Winged helix-turn-helix target: mutation history of an antibody Fv binder

Glu46 is the residue to know first at this site. It is an acidic strand residue on the target, with the basic pair Lys41 and Lys42 close by in sequence. The target is a winged helix-turn-helix domain-containing protein, a fold best known from DNA-binding proteins. The rest of the site includes the helix residues Asp7, Ile10, Asn11 and Arg14, the loop residues Gly44 and Tyr45, and a patch around Leu70, Asp71 and Met72.

Target sequence: MKTTQKDRIINYIRQFGSITSWEAYQDLGVMQLGARIDQLKKDGYEFTTEWVQKKNRFGEDVSFKKYYLLDMVAENMSHIPRID

The binder is an antibody Fv, with its heavy chain (HC) and light chain (LC) numbered sequentially from the first residue of each, not by an antibody scheme. All structures here are computed, and nothing was measured in the lab: each effect was called from how a structure prediction model scored the interface.

Starting binder sequence: VH: EVQLVESGGGLVQPGRSLRLSCAASGFTFSNNQMHWVRQAPGKGLEWVSGINRKGDHAGYADSVKGRFTISRDNAKNSLYLQMNSLRAEDTALYYCAKVPPYPPRGLQGRAVWGQGTMVTVSS VL: DIQMTQSPSSVSASVGDRVTITCRATQGFYGDYAWYQQKPGKAPKLLIYAASNLASGVPSRFSGSGSGTDFTLTISSLQPEDFATYYCQQRVGFRLTFGGGTKVEIK

The predicted pose of the binder on its target:
């Protein structure tokens, strides 16, 4: 059984609902989530996103994208941002 | 109510071109990945091509890559297949289809297939 | 490319029999499998999606199961209307791969 970084990302989103770059690095060892998402789009996967903010260790706001599979966005999750 | 209707099939000589159309109604066409699937007489189902909702990414079976182009017009609820350099082995009934999204969360697992349009490539 | 091996290619069975059809993929973890029924002169009809979910209006005698690369369709008690050809299908993104089909014939 082979798994690629793309496979791990899709399985992660299916299991946990979404993924961020922090989670991709920490939980999957994926260093460049944005590049993998771009490859997944070319394979026909579609995403919607939202920005999330966290404080770094210095108390500064940092922002990163949280990605959702568009097929998983249900009516009760209408607060999820549009594709872009 | 929910319907896909293919058209544009016919008899053509090898090396010629055809353009297939598929008209959708009864569902939100622009929210669905779309596909062409073909079936040669007496044979199984073969995926030909698929296209994402927006229409900016498409995939092709190796047997048609470089010869066939899938496209969509979401304003007209229409899917197209431009088939160039046709060969005898392209002879088949061509279906327009939508498949259920995955994962199945919040959906009824609905698939929609048209009746097919016959393409015969023969001298 | 993903390849699908579907077996058996045909089965001859009696009304009331249990029929099991299998598919094996060269790549799987996605769980995005479907099963279709096709009768002569008709478009395919969805039976099972996402490996084990019964499509709307499909009798409960149909069931799907499987994990990894191996997936099965079971008809628990074959009925006369189940005479048809069955196809498994895997999807990865917008790529579909169909099995070779299984023709179910009533004795």
């Amino acid at each position: 059984m082979k798994t690629t970084q793309k496979d791990r990302i899709i399985n992660y989103i299916r299991q946990f609902g979404s993924i961020t770059s922090w989670e991709a690095y920490q939980d999957l060892g994926v260093m460049q989530l944005g590049a993998r998402i771009d490859q997944l789009k070319k394979d026909g996967y579609e995403f919607t996103t939202e920005w999330v903010q966290k404080k770094n260790r210095f108390g500064e706001d940092v922002s990163f994208k949280k990605y959702y599979l568009l097929d998983m966005v249900a009516e009760n999750m209408s607060h999820i941002p549009r594709i872009d | 109510e929910v319907q896909l209707v293919e058209s544009g099939g016919g008899l053509v000589q090898p090396g010629r071109s055809l353009r297939l159309s598929c008209a959708a109604s009864g569902f939100t066409f622009s929210n669905n990945q779309m596909h062409w699937v073909r079936q040669a007489p007496g044979k199984g189902l073969e995926w030909v091509s698929g296209i994402n909702r927006k229409g900016d990414h498409a995939g092709y079976a190796d047997s048609v890559k470089g010869r066939f182009t899938i496209s969509r017009d979401n304003a007209k609820n229409s899917l197209y297949l431009q088939m160039n350099s046709l060969r005898a082995e392209d002879t088949a009934l061509y279906y327009c289809a939508k498949v259920p999204p995955y994962p199945p969360r919040g959906l009824q697992g609905r698939a929609v297939w048209g009746q097919g349009t016959m393409v015969t490539v023969s001298s | 490319d993903i390849q699908m091996t579907q077996s058996p290619s045909s089965v001859s069975a009696s009304v009331g029999d249990r029929v099991t059809i299998t598919c094996r993929a060269t790549q799987g973890f996605y769980g995005d499998y479907a099963w279709y029924q096709q009768k002569p002169g008709k478009a395919p009809k969805l039976l099972i999606y996402a490996a084990s979910n019964l499509a709307s209006g499909v009798p409960s005698r149909f069931s799907g199961s499987g994990s990894g690369t191996d997936f099965t369709l079971t008809i628990s008690s074959l009925q006369p209307e189940d005479f048809a050809t069955y196809y498994c299908q895997q999807r990865v993104g917008f790529r579909l791969t169909f099995g070779g089909g299984t023709k179910v014939e009533i004795k």

In the starting model, HC Arg53 formed salt bridges with target Glu46 and Asp71, and HC Asn52 lay against Glu46. HC His57 covered Lys41 and Lys42. On the light chain, Phe94 sat over Asp43 and Gly44 and paired with Asp43 backbone to backbone, while Tyr30 rested on Asp7. Each step below was compared with the baseline, meaning the best design up to that point.

Step 1 combined HC H57R, HC Y102W, LC Y30F and LC R91Y. His57 touched target Lys41 and Lys42, Tyr102 lay on Arg14, Tyr30 contacted Asp7 and made a backbone hydrogen bond to Arg14, and Arg91 was only near Asp71. For binding to the target, the set was predicted to be strongly harmful, and the baseline stayed as it was. The model could not place the variant with confidence, so its new contacts are unknown. One possible factor is the extra positive charge that Arg57 would bring towards two lysines.

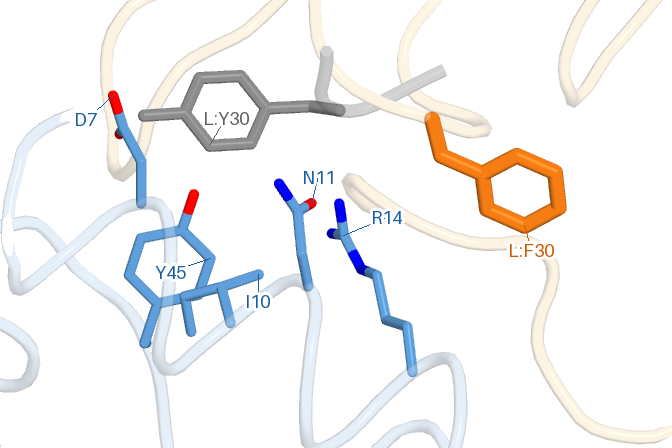
LC Y30F laid onto the earlier design's pose, with the old side chain in gray, the new one in orange and target residues Asp7, Ile10, Asn11, Arg14 and Tyr45 in blue. Dashes in these pictures mark polar contacts in a single prediction; a bond that most other predictions lack is treated as absent in the text.

Step 2 combined HC N52S, HC K54R and LC Y30L. Asn52 packed against target Glu46, Lys54 was just within reach of it, and Tyr30 held Asp7 and Arg14 as before. The verdict for this variant was stabilizing for binding, as a prediction, and all three mutations entered the baseline. Ser52 still sat on Glu46, and Leu30 kept its backbone hydrogen bond to Arg14 while now touching Ile10 and Asn11 as well as Asp7. The pose shifted, HC Gln33 gained a side-chain hydrogen bond to the backbone of Gly44, and LC Arg91 gained a salt bridge with Asp71. Leu30 probably suited Ile10 because both are greasy, though no mutation was tested alone.

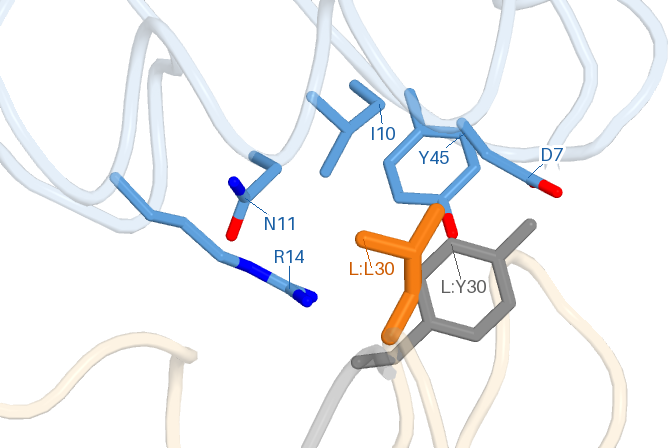
LC Y30L, shown with target residues Asp7, Ile10, Asn11, Arg14 and Tyr45.

Step 3 combined HC H57D, LC L30V and LC R91N. These replaced the His57 contact with target Lys41 and Lys42, the Leu30 contacts with Asp7, Ile10, Asn11 and Arg14, and the Arg91 salt bridge with Asp71. The set was predicted to weaken binding to the target by a large margin, and the baseline was kept. No reliable pose came out of the model. Asn91 has no charge to offer Asp71, which may have contributed. Asp57 had the opposite charge to the nearby lysines, so charge matching there was evidently not enough to rescue the set.

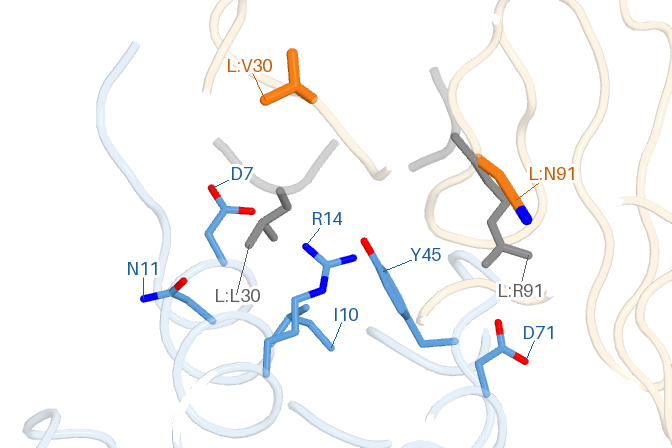
LC L30V and LC R91N laid onto the earlier design's pose, with target residues Asp7, Ile10, Asn11, Arg14, Tyr45 and Asp71.

Step 4 combined HC Y102H, LC F29Y and LC G93T. Tyr102 packed on target Arg14 and made a backbone hydrogen bond to Asp71, Phe29 touched Thr3 and Asp7, and Gly93 made a backbone hydrogen bond to Tyr45. Basically, the set pushed predicted binding sharply downward, and the baseline did not change. The placement was too uncertain to read any contacts. Threonine adds a branched side chain where glycine had none, so crowding near Tyr45 is one plausible cause.

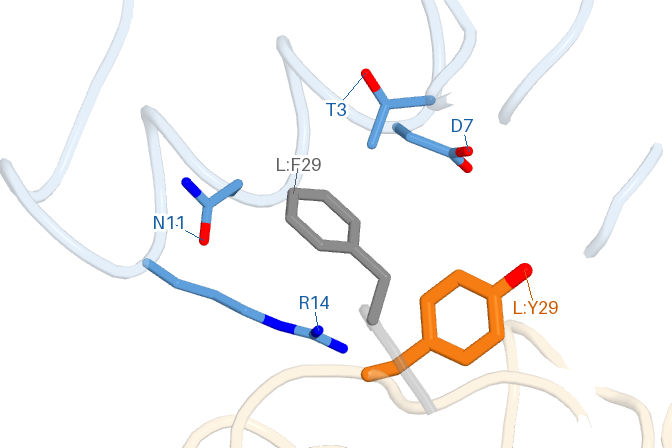
LC F29Y laid onto the earlier design's pose, with target residues Thr3, Asp7, Asn11 and Arg14.

Step 5 combined HC S52G, LC F29T and LC L30F. Ser52 sat on target Glu46, Phe29 on Thr3 and Asp7, and Leu30 on Asp7, Ile10 and Asn11, with its backbone bonded to Arg14. For binding to the target, the set was predicted to be harmful, so the baseline held. Gly52 had little left to offer Glu46, Thr29 only grazed Arg14, and Phe30 kept Asn11 alone. A new contact between HC Arg105 and Met72 did not make up for this. The smaller side chains at 52 and 29 probably gave up useful surface.

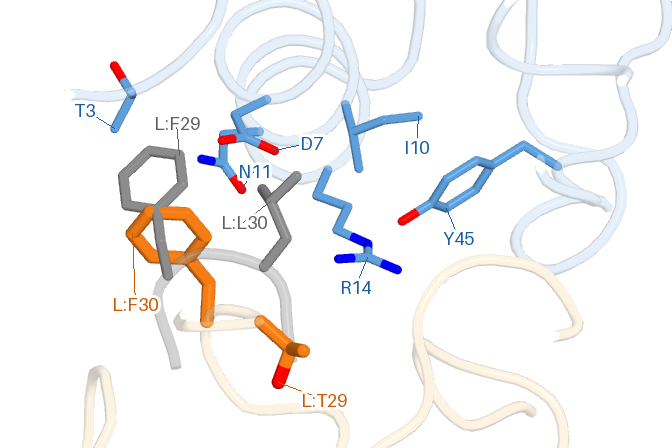
LC L30F and LC F29T, shown with target residues Thr3, Asp7, Ile10, Asn11, Arg14 and Tyr45.

Step 6 combined four heavy-chain mutations: N31P, S52R, R53H and Y102K. Asn31 was merely near target Glu75, and Ser52 packed on Glu46. Arg53 bridged Glu46 and Asp71, covered Leu70 and made a backbone hydrogen bond to Glu46, while Tyr102 held Arg14 and Asp71. The verdict was strongly destabilizing for binding, again as a prediction, and the baseline stood. The model gave no dependable pose. Histidine is shorter than arginine and mostly uncharged at neutral pH, so a weaker hold on the two acids is a reasonable suspicion.

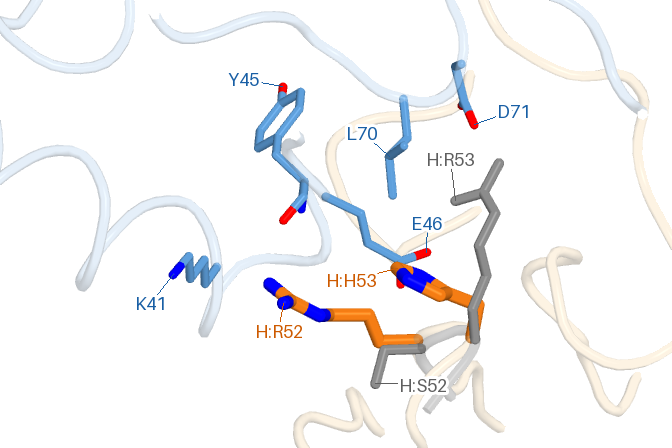
HC R53H and HC S52R laid onto the earlier design's pose, with target residues Lys41, Tyr45, Glu46, Leu70 and Asp71.

Step 7 combined HC R53N, HC A58K, HC P101A and HC L107I. Arg53 had the contacts just described, Ala58 was marginally close to target Lys42, Pro101 lay on Asp71, and Leu107 had no lasting contact. The set was predicted to weaken binding to the target greatly, leaving the baseline in place. Again the complex could not be placed confidently. Asparagine is neutral and cannot form the salt bridges of Arg53, which may explain part of the loss.

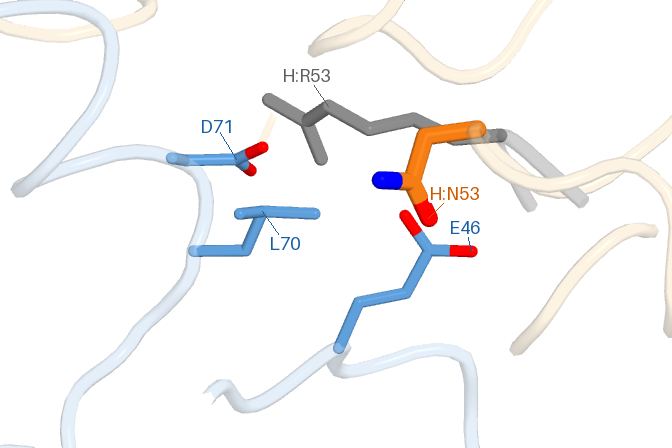
HC R53N, shown with target residues Glu46, Leu70 and Asp71.

Step 8 combined HC P103V, HC R105H, HC G106N and LC F94M. Pro103 packed on target Met72, Arg105 was loosely near it, Gly106 touched nothing steadily, and Phe94 covered Asp43 and Gly44 and paired with the Asp43 backbone. Basically, the set pushed predicted binding far downward, and the baseline remained. The pose shifted: the three heavy-chain positions had no steady contacts, and Met94 kept only Gly44. LC Asp32 gained a salt bridge with Arg14, but the Gln33 bond to Gly44 was lost. HC Asp56 also came close to Glu46, where two negative charges would be expected to repel.

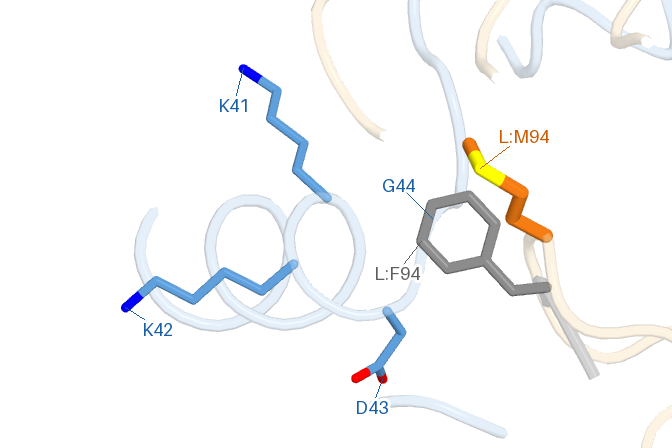
LC F94M, shown with target residues Lys41, Lys42, Asp43 and Gly44.

Step 9 combined HC Q33E, HC R54G, HC L107N and LC V92Y. Gln33 made side-chain hydrogen bonds to target Glu46 and to the backbone of Gly44. Arg54 was at the edge of Glu46, Val92 was at the edge of Tyr45, and Leu107 had no steady contact. For binding to the target, the set was predicted to be strongly harmful, and the baseline was retained. No trustworthy contacts could be read. Glu33 would place a negative charge near Glu46, a likely source of repulsion.

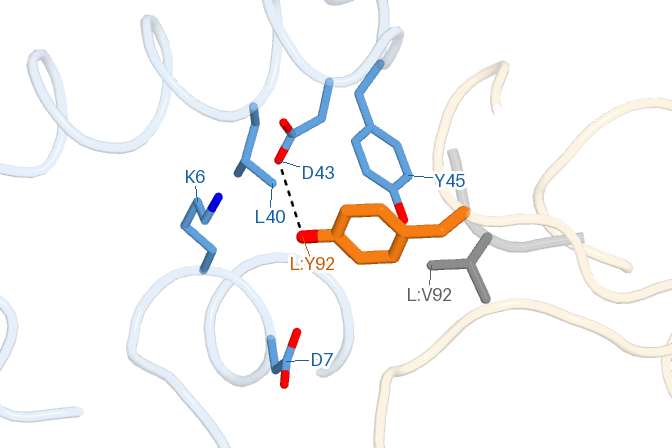
LC V92Y, shown with target residues Lys6, Asp7, Leu40, Asp43 and Tyr45.

Step 10 combined HC L107R, LC L30Y and LC F94H. Leu107 had no steady contact, Leu30 packed on target Asp7, Ile10 and Asn11 with its backbone bonded to Arg14, and Phe94 held Asp43 and Gly44. The predicted verdict was strongly destabilizing for binding, so nothing was carried forward. The model was unsure where the binder sat. Returning to tyrosine at 30 swapped a purely greasy side chain for a partly polar one near Ile10, which may have hurt.

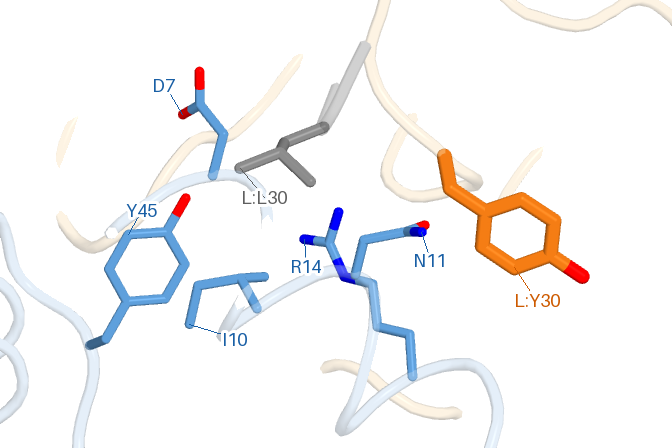
LC L30Y laid onto the earlier design's pose, with target residues Asp7, Ile10, Asn11, Arg14 and Tyr45.

Step 11 combined HC S52Q, HC A58Q and HC Y102K. Ser52 packed on target Glu46, Ala58 was just near Lys42, and Tyr102 packed on Arg14 with a backbone hydrogen bond to Asp71. The set was predicted to weaken binding to the target severely, and the baseline was unchanged. Its pose was not reliable. Lys102 would face Arg14 with a charge of the same sign, a probable handicap.

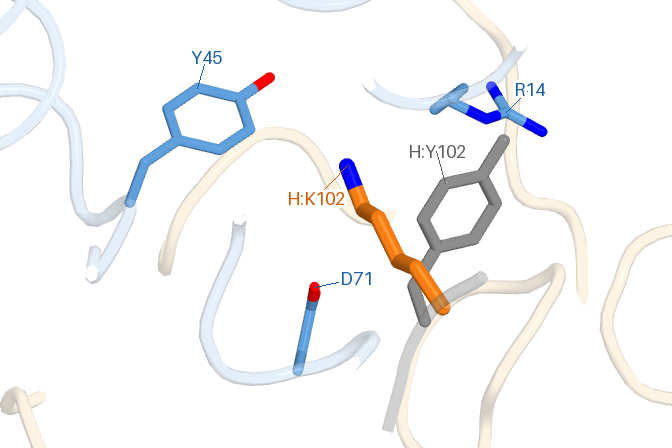
HC Y102K, shown with target residues Arg14, Tyr45 and Asp71.

Step 12 combined HC P103T, LC F29M, LC D32I and LC R91K. Pro103 packed on target Met72, Phe29 on Thr3 and Asp7, Asp32 had no steady contact, and Arg91 formed a salt bridge with Asp71. Basically, the set pushed predicted binding upward, and all four mutations joined the baseline. Met29 kept Thr3 and Asp7, and Ile32 now packed on Arg14. Against that, Thr103 touched Asp71 and Met72 only lightly, Lys91 had no steady contact, and the Tyr102 backbone bond to Asp71 was lost. The new contact at Arg14 may have outweighed these losses, but the mutations were not separated.

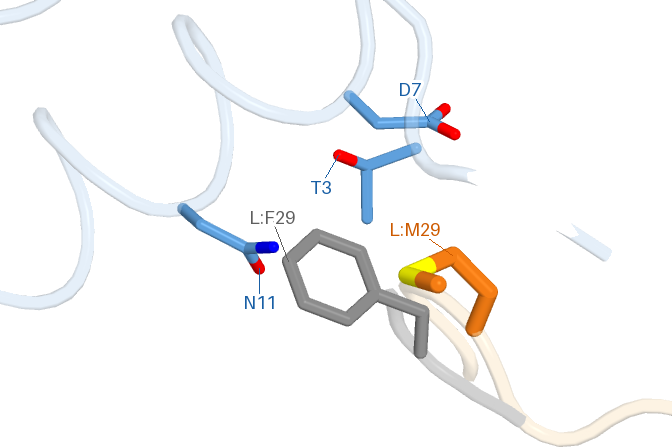
LC F29M, shown with target residues Thr3, Asp7 and Asn11.

Step 13 combined HC S52R, HC Y102V, LC L30D and LC F94Y. Ser52 packed on target Glu46, Tyr102 on Arg14 and Asp71, Leu30 on Asp7 and Ile10 with a backbone bond to Arg14, and Phe94 on Asp43 and Gly44. For binding to the target, the set was predicted to be strongly harmful, so the baseline stayed. Yet Arg52 reached Lys41, Gly44, Tyr45 and Glu46, Asp30 formed a salt bridge with Arg14, and Tyr94 added contacts with Lys42. Val102 lost Arg14, Met29 lost Asp7, and the pose shifted. The contacts do not account for so large a drop.

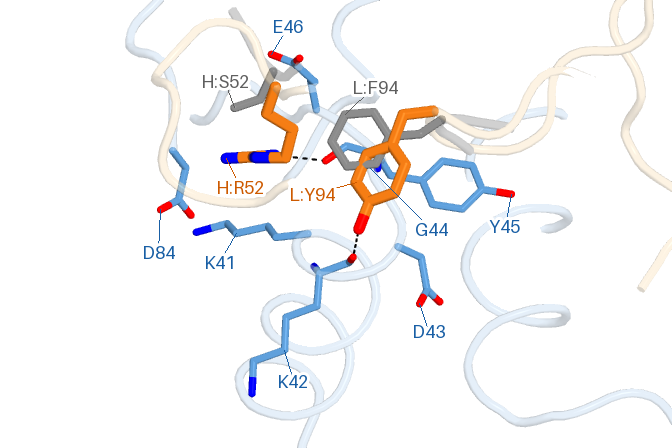
LC F94Y and HC S52R, shown with target residues Lys41, Lys42, Asp43, Gly44, Tyr45, Glu46 and Asp84.

Step 14 combined HC S52N, HC Y102W, HC T103F and LC L30Y. Ser52 packed on target Glu46, Tyr102 on Arg14 and Asp71, and Leu30 on Asp7 and Ile10, while Thr103 was lightly placed by Asp71 and Met72. The predicted verdict was strongly destabilizing for binding, and the baseline was kept. Trp102 actually spread over Ile10, Arg14, Tyr45 and Met72. However, the pose shifted, Tyr30 lost Ile10 and its Arg14 bond, and Gln33 lost its hydrogen bond to Glu46. Losing those polar links may have cost more than the tryptophan contacts returned.

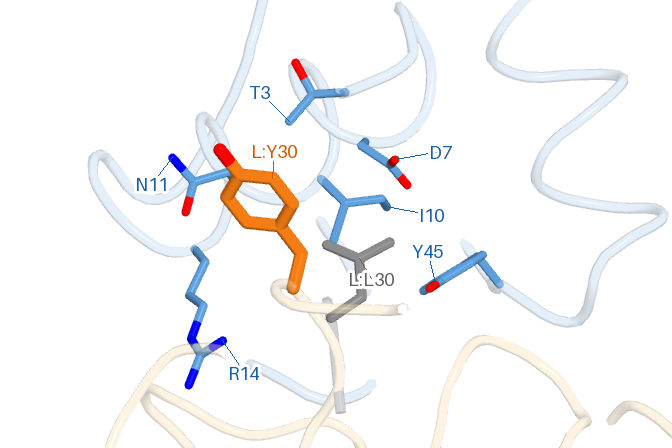
LC L30Y, shown with target residues Thr3, Asp7, Ile10, Asn11, Arg14 and Tyr45.

Step 15 combined HC F27R, HC Y102W and HC T103H. Phe27 had no steady contact, Tyr102 packed on target Arg14 and Asp71, and Thr103 brushed Asp71 and Met72. The set was predicted to leave binding to the target about unchanged, and the baseline was not replaced. Trp102 held Arg14 and Met72, and His103 packed on Met72. Tryptophan is also a large aromatic, which may be why it could stand in for tyrosine here.

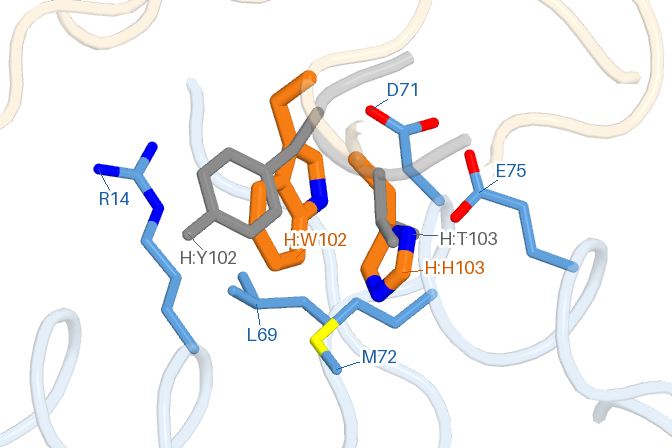
HC Y102W and HC T103H, shown with target residues Arg14, Leu69, Asp71, Met72 and Glu75.

Step 16 combined HC S52N, HC R54K and LC L30Y. Ser52 packed on target Glu46, Arg54 now lay on Ile83, and Leu30 held Asp7, Ile10 and the backbone bond to Arg14. Basically, the set pushed predicted binding downward, and the baseline stood. Asn52 was left at the fringe of Glu46, Lys54 lost Ile83, and Tyr30 kept Asp7 and Arg14 but exchanged Ile10 for Asn11. Lysine preserved the charge at 54 but not the contact, so the larger arginine head group may matter there.

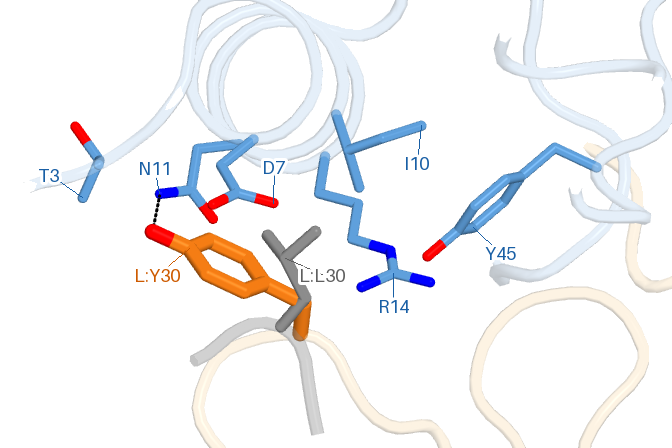
LC L30Y, shown with target residues Thr3, Asp7, Ile10, Asn11, Arg14 and Tyr45.

Step 17 combined HC R54E, LC M29I and LC I32Y. Arg54 packed on target Ile83, Met29 on Thr3 and Asp7, and Ile32 on Arg14. For binding to the target, the set was predicted to be harmful, and the baseline was retained. The pose shifted, Glu54 and Tyr32 had no steady contacts, and Ile29 only skimmed Asn11. Isoleucine is shorter than methionine, which may have limited its reach.

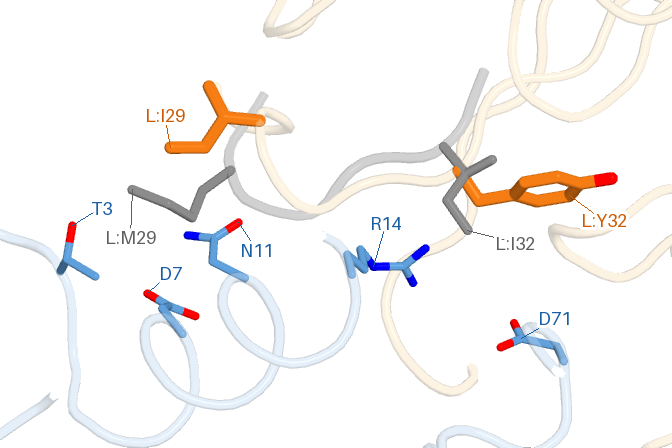
LC M29I and LC I32Y, shown with target residues Thr3, Asp7, Asn11, Arg14 and Asp71.

Step 18 combined HC F27S, HC S52A, HC Y102L and LC F94H. Phe27 had no steady contact, Ser52 packed on target Glu46, Tyr102 on Arg14 and Asp71, and Phe94 on Asp43 and Gly44. The verdict was strongly destabilizing for binding, as predicted, and the baseline was not changed. Ala52 and His94 kept their contacts, and LC Lys91 even gained a salt bridge with Asp71. Leu102 touched Asp71 and Met72 but not Arg14, so the missing aromatic ring is a fair suspect.

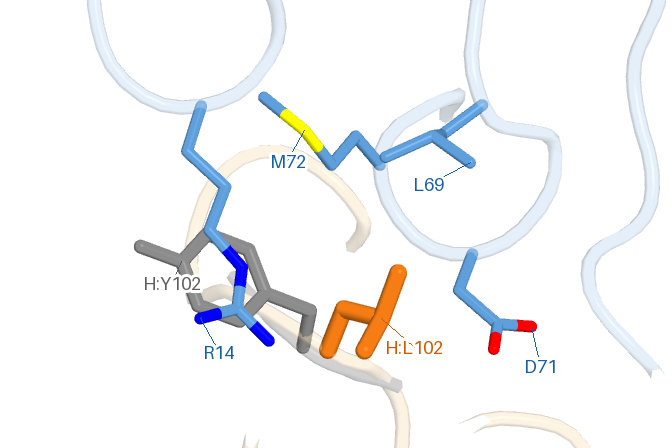
HC Y102L, shown with target residues Arg14, Leu69, Asp71 and Met72.

The best design overall was therefore the one from step 12, predicted to bind far better than the start. It carried HC N52S, K54R and P103T, and LC F29M, Y30L, D32I and R91K.

Final binder sequence: VH: EVQLVESGGGLVQPGRSLRLSCAASGFTFSNNQMHWVRQAPGKGLEWVSGISRRGDHAGYADSVKGRFTISRDNAKNSLYLQMNSLRAEDTALYYCAKVPPYTPRGLQGRAVWGQGTMVTVSS VL: DIQMTQSPSSVSASVGDRVTITCRATQGMLGIYAWYQQKPGKAPKLLIYAASNLASGVPSRFSGSGSGTDFTLTISSLQPEDFATYYCQQKVGFRLTFGGGTKVEIK

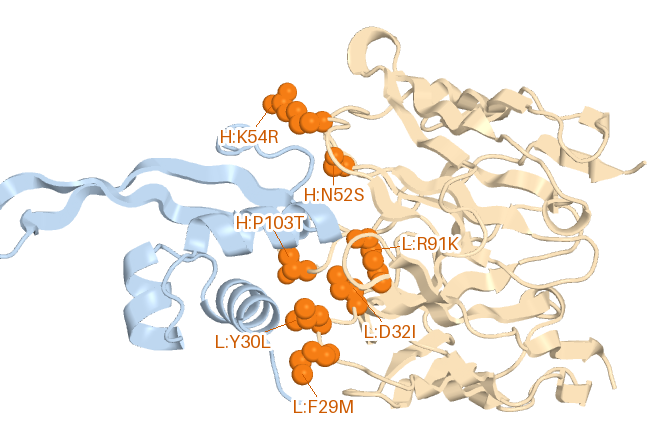
The whole final complex, with the target in pale blue, the binder in pale orange and the side chains that differ from the start as orange spheres.

What the predictions favored on this target was a positive, hydrogen-bonding heavy chain around Glu46. Arg53 was the center of it, and both sets that replaced it, with histidine or asparagine, fell far. Gln33 was best left neutral. Position 52 favored small, polar serine: glycine, alanine, asparagine, glutamine and arginine all appeared only in sets that lost ground. Arginine at 54 looked useful against Ile83. His57 appeared worth keeping over Lys41 and Lys42, since sets with either charge there did badly.

Arg14 seemed to want a large aromatic at HC 102. Tyrosine served well and tryptophan held level in one set, while histidine, lysine, valine and leucine came only with large losses. On the light chain, the favored choices were leucine at 30, against Asp7 and Ile10, methionine at 29, against Thr3 and Asp7, and isoleucine at 32, against Arg14. Phe94 over Asp43 and Gly44 was best left alone, as was Gly93 beside Tyr45.

The main things to avoid were negative charge near Glu46, positive charge facing Arg14, and the loss of Arg53. New contacts alone were a poor guide, as step 13 showed. Because every step changed several residues at once, each of these preferences is a lead to test singly, not a settled rule.